# Designing a minibinder against a Dysgonomonas ADP-ribosylglycohydrolase family protein

The target was an ADP-ribosylglycohydrolase family protein from unclassified Dysgonomonas, possibly a single domain of it.

Target sequence: MASCVIITYIVHRHLANQVVLKSDILSIANEYNSRTTEYIELAYQNNINALALDEYGKIGYTLKTLSAALWAYNYSSDFYSGIRTIIEKGGDADTNGAVTGALLGLKFGLNSIPKSLIKNLVGNDILVNKINSFIALQ

Starting binder sequence: FDFSDDDGNEERLAAAFLALRAISRRDDDPSDSLREFLRDAYEAARESDFFDDKAKRFFDLLMEIL

Co-folded model of the target and the binder:
């Protein structure tokens, strides 16, 4: 619940050309619970191992996915190295990687994504038209 | 390609959708955990006072392009 609200906040800030503020994220987290606040604090520490993403029995927790994506958003120097770091830490790597990819795409832009990763997607007219329609409504 | 003609915000939003789709499809099927995360995000967006219709549509498109 809270994880998804915070991800959406980040999207809204980027669409408004505004910075993502830790204080806003903590304010949102306080509407939910102290565990959300704990995961936000971990995402603002430059220590990926503190996130404990490789704890297999907690793979379904959206708070792990939030902390992974936000950590990468905060500390990655480029798109690909950020994705690789998150995936290499294991756990729910597919979910963590995909959500992290969305945030790093917002941060670094389309040209930062390796062309080999997206070449077939860019040629998919149905997908492209759906994305263009969404953008036009903004 | 229409995305490359957009200003910085539109180009970045397209990057987010394309990155999510590319990564979710590495094994041809998106994981059940990712589908559940995005479904939960959609339901939260529909029920929350924090979001406008644009935020709800963002998660709609994310689920649609998986």
């Amino acid at each position: 619940m809270a994880s998804c609200v915070i991800i959406t906040y980040i999207v809204h800030r980027h669409l408004a050309n505004q910075v993502v503020l830790k204080s806003d994220i903590l304010s949102i987290a306080n509407e939910y619970n102290s565990r959300t606040t704990e995961y936000i604090e971990l995402a603002y520490q430059n220590n990926i191992n503190a996130l404990a993403l490789d704890e297999y029995g907690k793979i379904g927790y959206t708070l792990k996915t939030l902390s992974a994506a936000l950590w990468a958003y905060n500390y990655s120097s480029d798109f690909y190295s950020g994705i690789r770091t998150i995936i290499e830490k294991g756990g729910d790597a597919d979910t963590n990687g995909a959500v992290t990819g969305a945030l790093l795409g917002l941060k670094f832009g389309l040209n930062s994504i390796p062309k080999s990763l997206i070449k077939n997607l860019v040629g998919n007219d149905i997908l492209v038209n759906k994305i263009n329609s969404f953008i036009a409504l903004q | 390609f229409d995305f490359s003609d957009d200003d910085g915000n539109e180009e970045r939003l397209a990057a987010a959708f394309l990155a999510l789709r590319a990564i979710s499809r590495r094994d041809d099927d998106p994981s059940d955990s990712l589908r559940e995360f995005l479904r939960d995000a959609y339901e939260a967006a529909r029920e929350s006072d924090f979001f406008d219709d644009k935020a709800k549509r963002f998660f709609d498109l994310l689920m649609e392009i998986l």

Every structure and every verdict on binding here was computed, and none was checked by experiment.

## 1. D52Q and F58Y

The first mutant, D52Q with F58Y, was a poorer predicted binder than the starting design, which remained the reference. In the binder's third helix, Phe58 had rested against the target's Val11 and Phe134, whereas Tyr58 kept only Phe134. A hydroxyl may be awkward in such a nonpolar spot. At loop position 52, glutamine gave up the aspartate's marginal contact with target His12, so either mutation could have contributed.

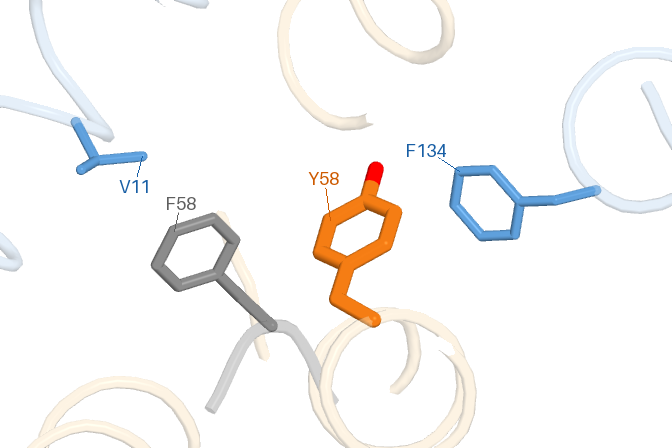
F58Y is shown beside target Val11 and Phe134, with the old side chain in gray, the new one in orange and target residues in blue. Throughout, dashed lines are the polar contacts of just the one model drawn; some don't hold up in repeat predictions, and the text doesn't count them.

## 2. L13E and D40G

Combining L13E and D40G gave a predicted gain, and this mutant became the reference. Glu13, in the first helix, lay against target Leu15 and Phe134 just as leucine had. Position 40, in the second helix, hardly reached the target either way, but nearby Ala41 gained a backbone hydrogen bond to target Thr8, and Ala44 met target Cys4 and Val5. Removing the aspartate may have let that helix settle closer, although neither mutation was tested alone.

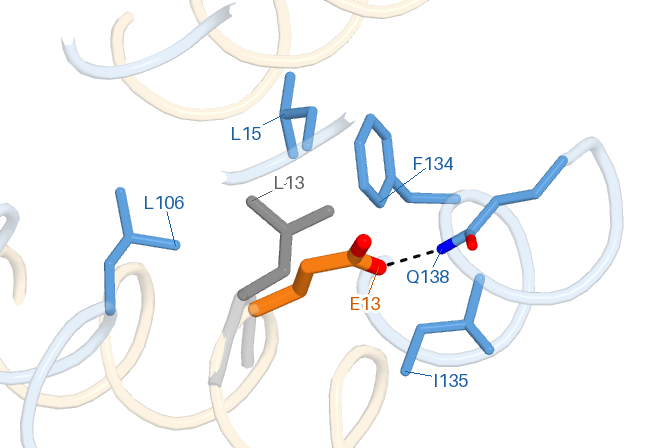
L13E is shown among target Leu15, Leu106, Phe134, Ile135 and Gln138.

## 3. R12K and I23F

R12K together with I23F ranked about level with the reference and was not kept. In the first helix, Lys12 preserved the arginine's packing against target Leu106 and Gly109 but lacked its hydrogen bond to the Leu106 backbone. Phe23 still touched target Ile83, while exchanging Gly97 and Ala98 for Phe79, Ile87 and Leu117. The larger ring apparently found different hydrophobic partners without a net benefit.

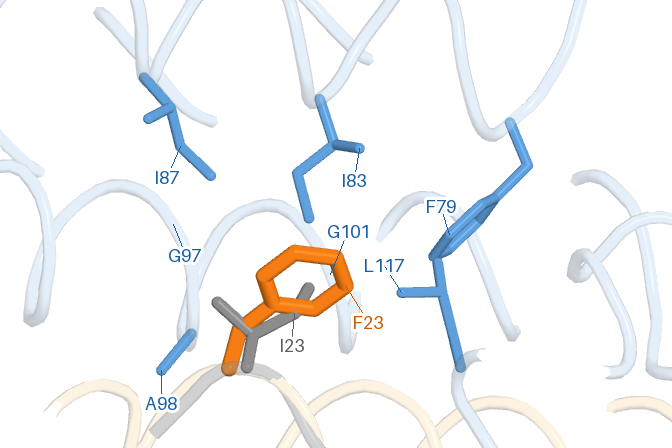
I23F is shown with target Phe79, Ile83, Ile87, Gly97, Ala98 and Leu117.

## 4. F3L and S24F

The pair F3L and S24F produced a large predicted loss. In the binder's opening loop, Leu3 held on to target Leu110 but no longer reached Ile135. Ser24, in the first helix, had only grazed target Ala98, and phenylalanine there found no stable partner. A bulky ring might have disturbed the helix's seating, though the contacts alone did not explain so large a drop.

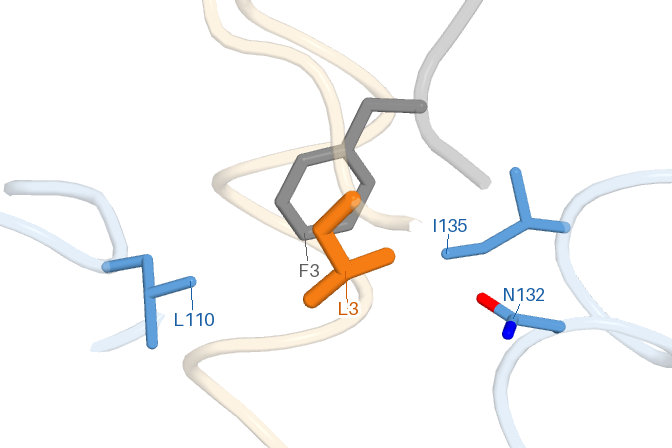
F3L is shown near target Leu110, Asn132 and Ile135, with the old binder laid onto the new pose.

## 5. F3L and F50L

When F3L was paired with F50L, the prediction hardly moved and the reference stood. Leu3 again lost target Ile135, while loop position 50 merely brushed target His12 with either side chain. Because leucine at position 3 was tolerated here, S24F became the likelier cause of the previous mutant's loss.

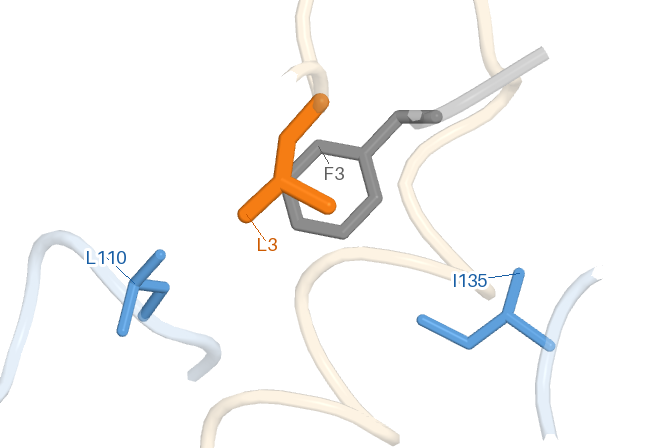
F3L is shown next to target Leu110 and Ile135.

## 6. F37N and F59R

F37N with F59R ranked far lower, and the binder could no longer be placed reliably. Phe37, in the second helix, had contacted target Ile7, Thr62, Thr65 and Val99. Phe59, in the third, had covered target Ile7, Thr8 and Val11. A small amide and a charged side chain would both be poor substitutes for rings on this largely nonpolar surface, but their separate costs remained unknown.

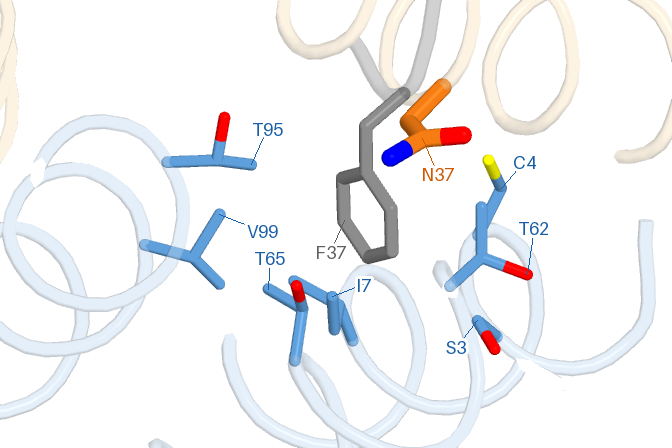
F37N is shown among target Ile7, Thr62, Thr65, Thr95 and Val99.

## 7. F3I and A16Y

The mutant carrying F3I and A16Y was a much poorer predicted binder, with no dependable pose. Phe3 had lain on target Leu110 and Ile135, and Ala16, in the first helix, against target Ala102 and Leu106. An alanine's methyl group lets two helices approach closely, and tyrosine probably needed more room than there was. Since position 3 had accepted leucine, suspicion fell mainly on Tyr16, although isoleucine's different branching might also have mattered.

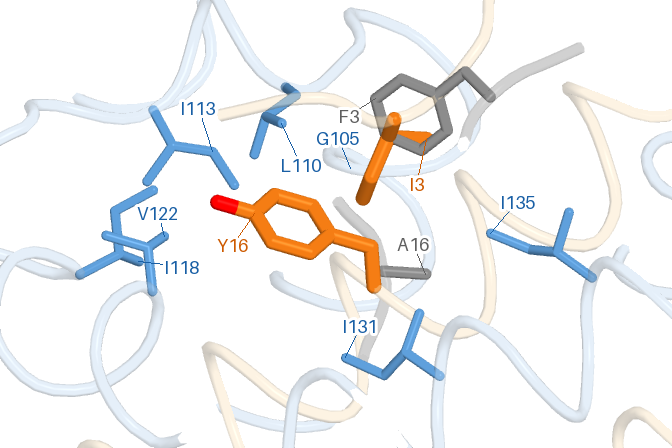
A16Y and F3I are shown near target Gly105, Leu110, Ile131 and Ile135, with the mutant laid onto the earlier design's pose.

## 8. R12Q and A16L

R12Q plus A16L was computed to be strongly unfavorable. Gln12 retained the hydrogen bond to the target's Leu106 backbone and added one to His14, though it lost Gly109. Leu16 touched the same target residues as alanine, Ala102 and Leu106. Farther away, the binder's Arg26 lost its salt bridge to target Asp94, and Ala41 and Phe51 left target Thr8. This suggested that the extra bulk at position 16 had shifted the binder, though the lost charge at position 12 could have played a part.

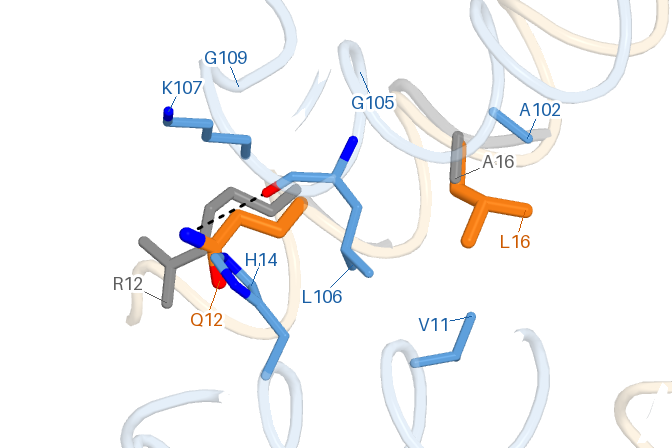
R12Q and A16L are shown with target His14, Ala102, Gly105, Leu106 and Gly109.

## 9. D52R and F59V

D52R and F59V together were expected to hurt badly, and no trustworthy pose emerged. Asp52 had scarcely met target His12, whereas Phe59 had spanned target Ile7, Thr8 and Val11. Valine is hydrophobic, but much shorter and less suited to a helix. Both mutants lacking Phe59 had now fallen sharply, hinting that the ring's size mattered, although each carried a second mutation.

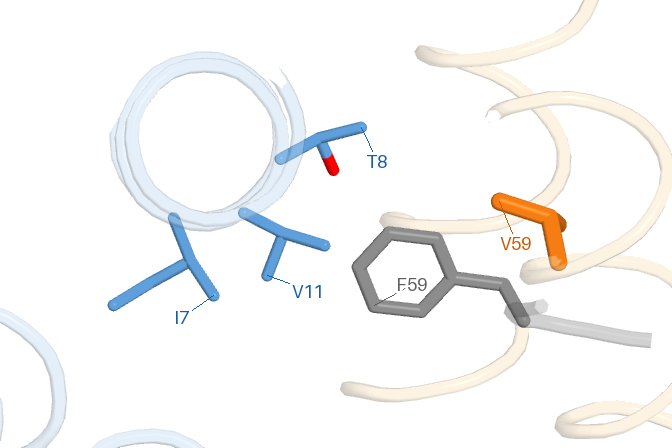
F59V is shown facing target Ile7, Thr8 and Val11.

## 10. R12D and K54N

With R12D and K54N came a steep predicted loss, and the binder's placement was uncertain. Arg12 had lain along target Leu106 and Gly109 and hydrogen-bonded to the Leu106 backbone. Lys54, in the third helix, had leaned on target Phe134. Both replacements removed a positive charge and a long carbon chain useful for packing. Aspartate also cannot ordinarily donate a side-chain hydrogen bond, so either site could have been responsible.

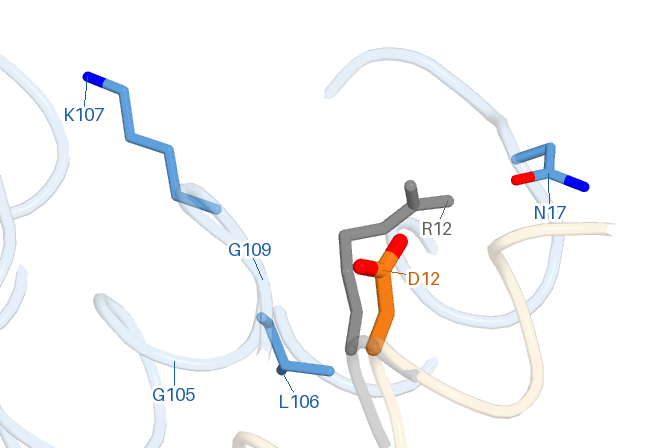
R12D is shown beside target Asn17, Gly105, Leu106, Lys107 and Gly109.

## 11. D2S and K54R

D2S with K54R left predicted binding essentially unchanged, and neither was carried forward. Ser2, in the opening loop, kept the hydrogen bond to target Asn132, which used the binder's backbone and so did not need aspartate. Arg54 stayed on target Phe134 and added hydrogen bonds to the backbone of Phe134 and Leu137. A long basic side chain seemed to suit this position, but the extra bonds brought no evident advantage.

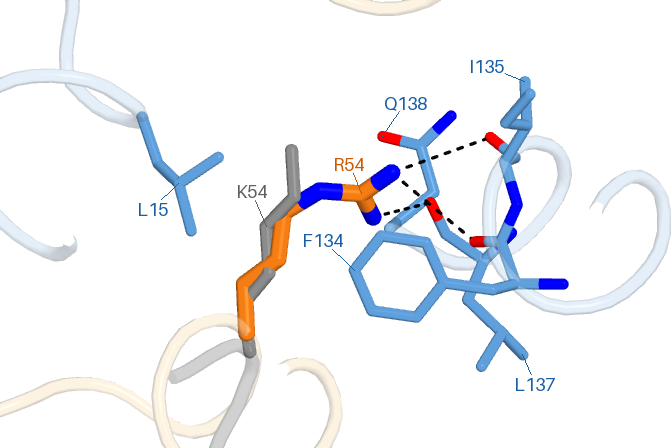
K54R is shown with target Leu15, Phe134, Ile135, Leu137 and Gln138.

## 12. E13Q and F50R

The mutant with E13Q and F50R ranked higher and took over as the reference, with Gly40 retained. Where Phe50 had barely reached target His12, Arg50 formed a salt bridge with target Glu31, giving this loop a complementary charge to hold. Gln13 kept target Leu15 but let go of Phe134, and neighboring Arg12 gained a hydrogen bond to target Asn17. The salt bridge was a plausible explanation, though neutralizing position 13 beside nonpolar residues may have helped too.

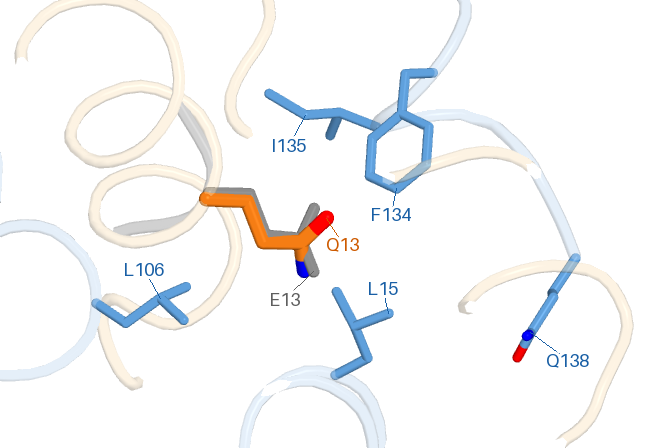
E13Q is shown among target Leu15, Leu106, Phe134, Ile135 and Gln138.

## 13. I23F and R50L

I23F combined with R50L ranked far below the new reference. Leu50 could not form the salt bridge to target Glu31 and only skimmed His12. Phe23 spread onto target Phe79, Ile87 and Leu117 while losing Gly97, and the binder's opening loop slipped from target Asn132 and Ile135. I23F had appeared in a neutral mutant earlier, which pointed toward the missing arginine, but the background had changed and the ring could not be cleared.

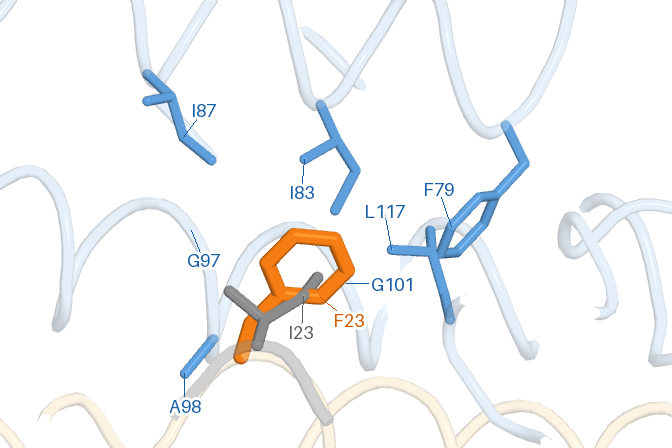
I23F is shown against target Phe79, Ile83, Ile87, Gly97, Ala98 and Leu117.

## 14. F1A and A41L

F1A with A41L was computed to be unfavorable. Phe1 had covered target Leu110, Val128 and Ile131, whereas alanine made no lasting contact, and binder Asp2 and Phe3 also lost target Asn132 and Ile135. The terminal ring may have anchored that loop. In the second helix, Leu41 reached target Cys4 and Ile7 but gave up the backbone hydrogen bond to Thr8, another possible source of the loss.

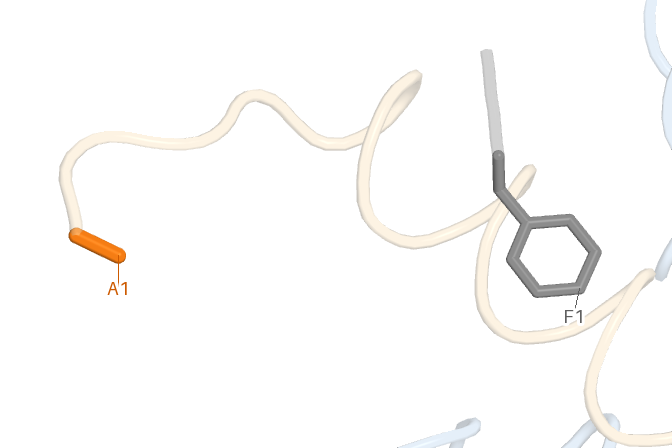
F1A is shown with the old binder laid onto the new pose, and no target residue is close enough to be drawn.

## 15. E10D and R12K

Making E10D and R12K yielded neither a predicted gain nor a loss, so the reference stayed. In the first helix, Asp10 touched target Ile135 as glutamate had. Lys12 dropped the hydrogen bonds to target Asn17 and the Leu106 backbone, yet still lay along Leu106 and Gly109. Lysine had now been tolerated twice, suggesting that length and positive charge mattered more here than those particular bonds.

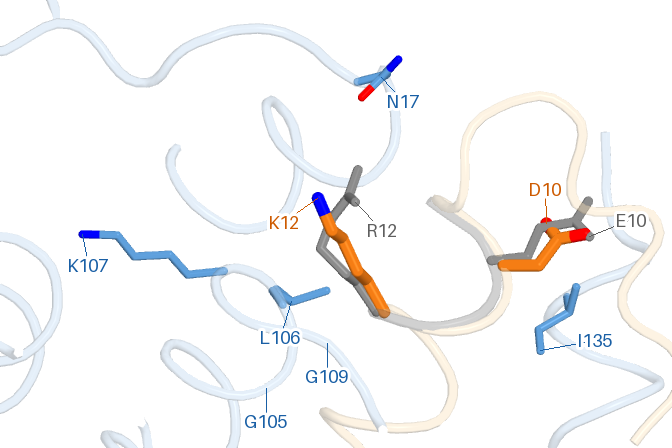
R12K and E10D are shown with target Asn17, Leu106, Gly109 and Ile135.

## 16. A16V and I65M

A16V alongside I65M made a far poorer predicted binder, whose pose could not be trusted. Ile65, near the end of the third helix, had touched target Leu127, a contact that flexible methionine might reasonably have preserved. Valine placed a branched side chain where Ala16 had fitted against target Ala102 and Leu106. Tyrosine, leucine and valine at position 16 had all accompanied large losses, making crowding the simplest inference, though none was tested alone.

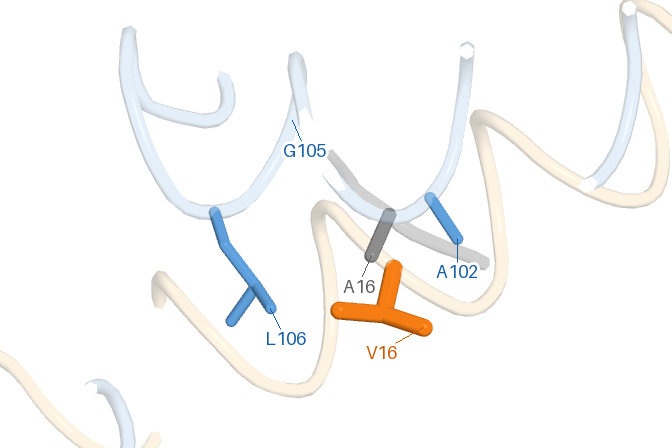
A16V is shown facing target Ala102, Gly105 and Leu106.

## 17. N9V and R57N

N9V and R57N made little difference to the ranking and were set aside. Early in the first helix, Val9 added target Leu15 to the asparagine's contact with Asn17. In the third helix, the shorter Asn57 kept target Phe134 but lost Leu137, and binder Lys54 left target Leu15 and Phe134. Either these positions were permissive or small gains and losses canceled.

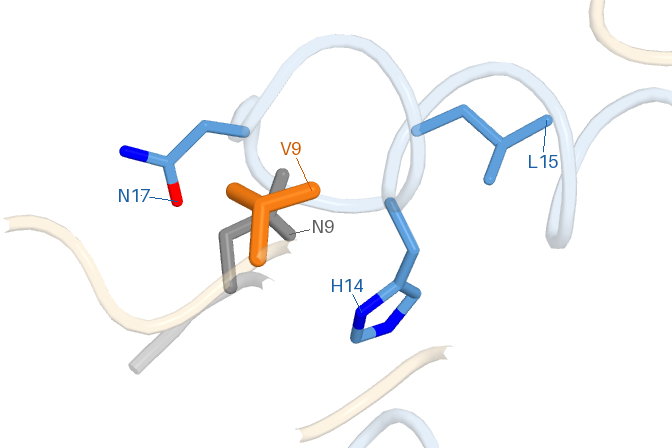
N9V is shown near target His14, Leu15 and Asn17.

## 18. L34F and F58Y

The combination of L34F and F58Y was expected to hurt severely, and it had no reliable placement. Leu34, in the second helix, had nestled against target Thr95 and Ala98, with a backbone hydrogen bond to Thr95 that a rigid ring might have disrupted. Phe58 had sat among target Val11, Leu15 and Phe134, which offered little to a hydroxyl. Both Tyr58 mutants had ranked lower, although Phe34 may have deepened this loss.

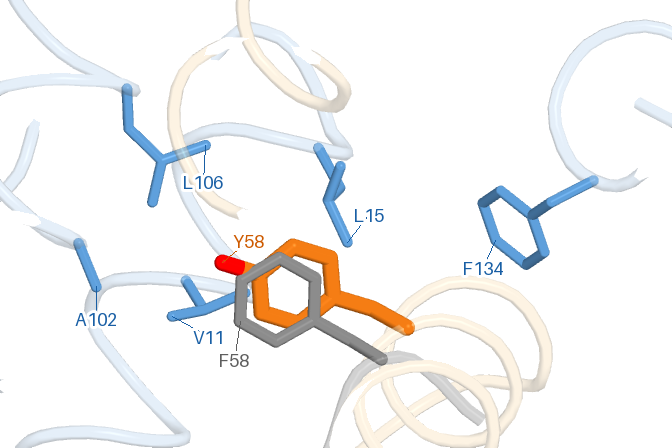
F58Y is shown among target Val11, Leu15, Ala102, Leu106 and Phe134.

## 19. S33R and E64D

S33R with E64D ranked about even with the reference and was not adopted. In the second helix, Ser33's hydrogen bonds to target Asp92 and Thr95 gave way to an arginine salt bridge with Asp92 and packing against Tyr61. In the third, Asp64 kept the salt bridge to target Lys130, though not the glutamate's packing. Both sites still had suitable polar partners, which probably explained the even trade.

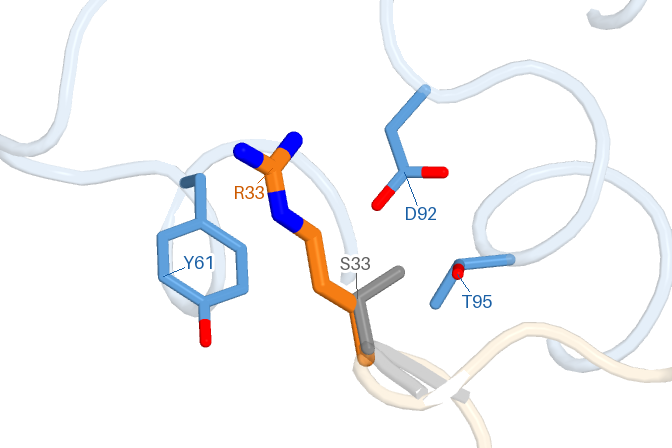
S33R is shown with target Tyr61, Asp92 and Thr95.

## What the predictions favored

The best design was mutant 12, which differed from the start by L13Q, D40G and F50R. It ranked far higher than the starting design, and its interface was predicted with confidence.

Final binder sequence: FDFSDDDGNEERQAAAFLALRAISRRDDDPSDSLREFLRGAYEAARESDRFDDKAKRFFDLLMEIL

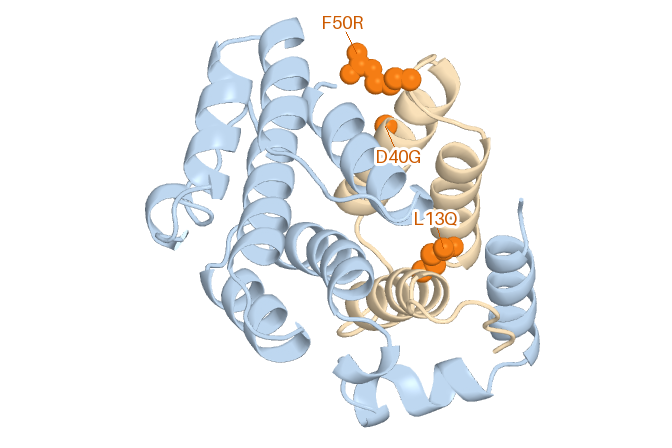
The final complex is shown with the target in pale blue, the binder in pale orange and the side chains that differ from the start as orange spheres.

The predictions favored a broad hydrophobic interface with closely matched side-chain sizes, though paired mutations made each position's role an inference. The binder's Phe37 and Phe59 covered the surface around target Ile7, Phe58 lay among target Val11, Leu15 and Phe134, and Leu34 met target Thr95 and Ala98. Phe1 appeared to secure the opening loop, while binder position 16 seemed to need a residue as small as alanine against target Ala102 and Leu106.

Around that core, the preferred designs had a long basic side chain at binder positions 12 and 54, arginine at 50 opposite target Glu31, glutamine at 13 and glycine at 40. Position 33 accepted serine or arginine beside target Asp92, and position 64 accepted either acidic residue opposite target Lys130.

The predictions argued against added bulk at binder positions 16, 24 and 34, a hydroxyl on the ring at 58, smaller or polar replacements for Phe37 and Phe59, and short side chains at 12 and 54 together. Above all, they favored keeping the close fit of the helices, since an added contact often came with others lost elsewhere.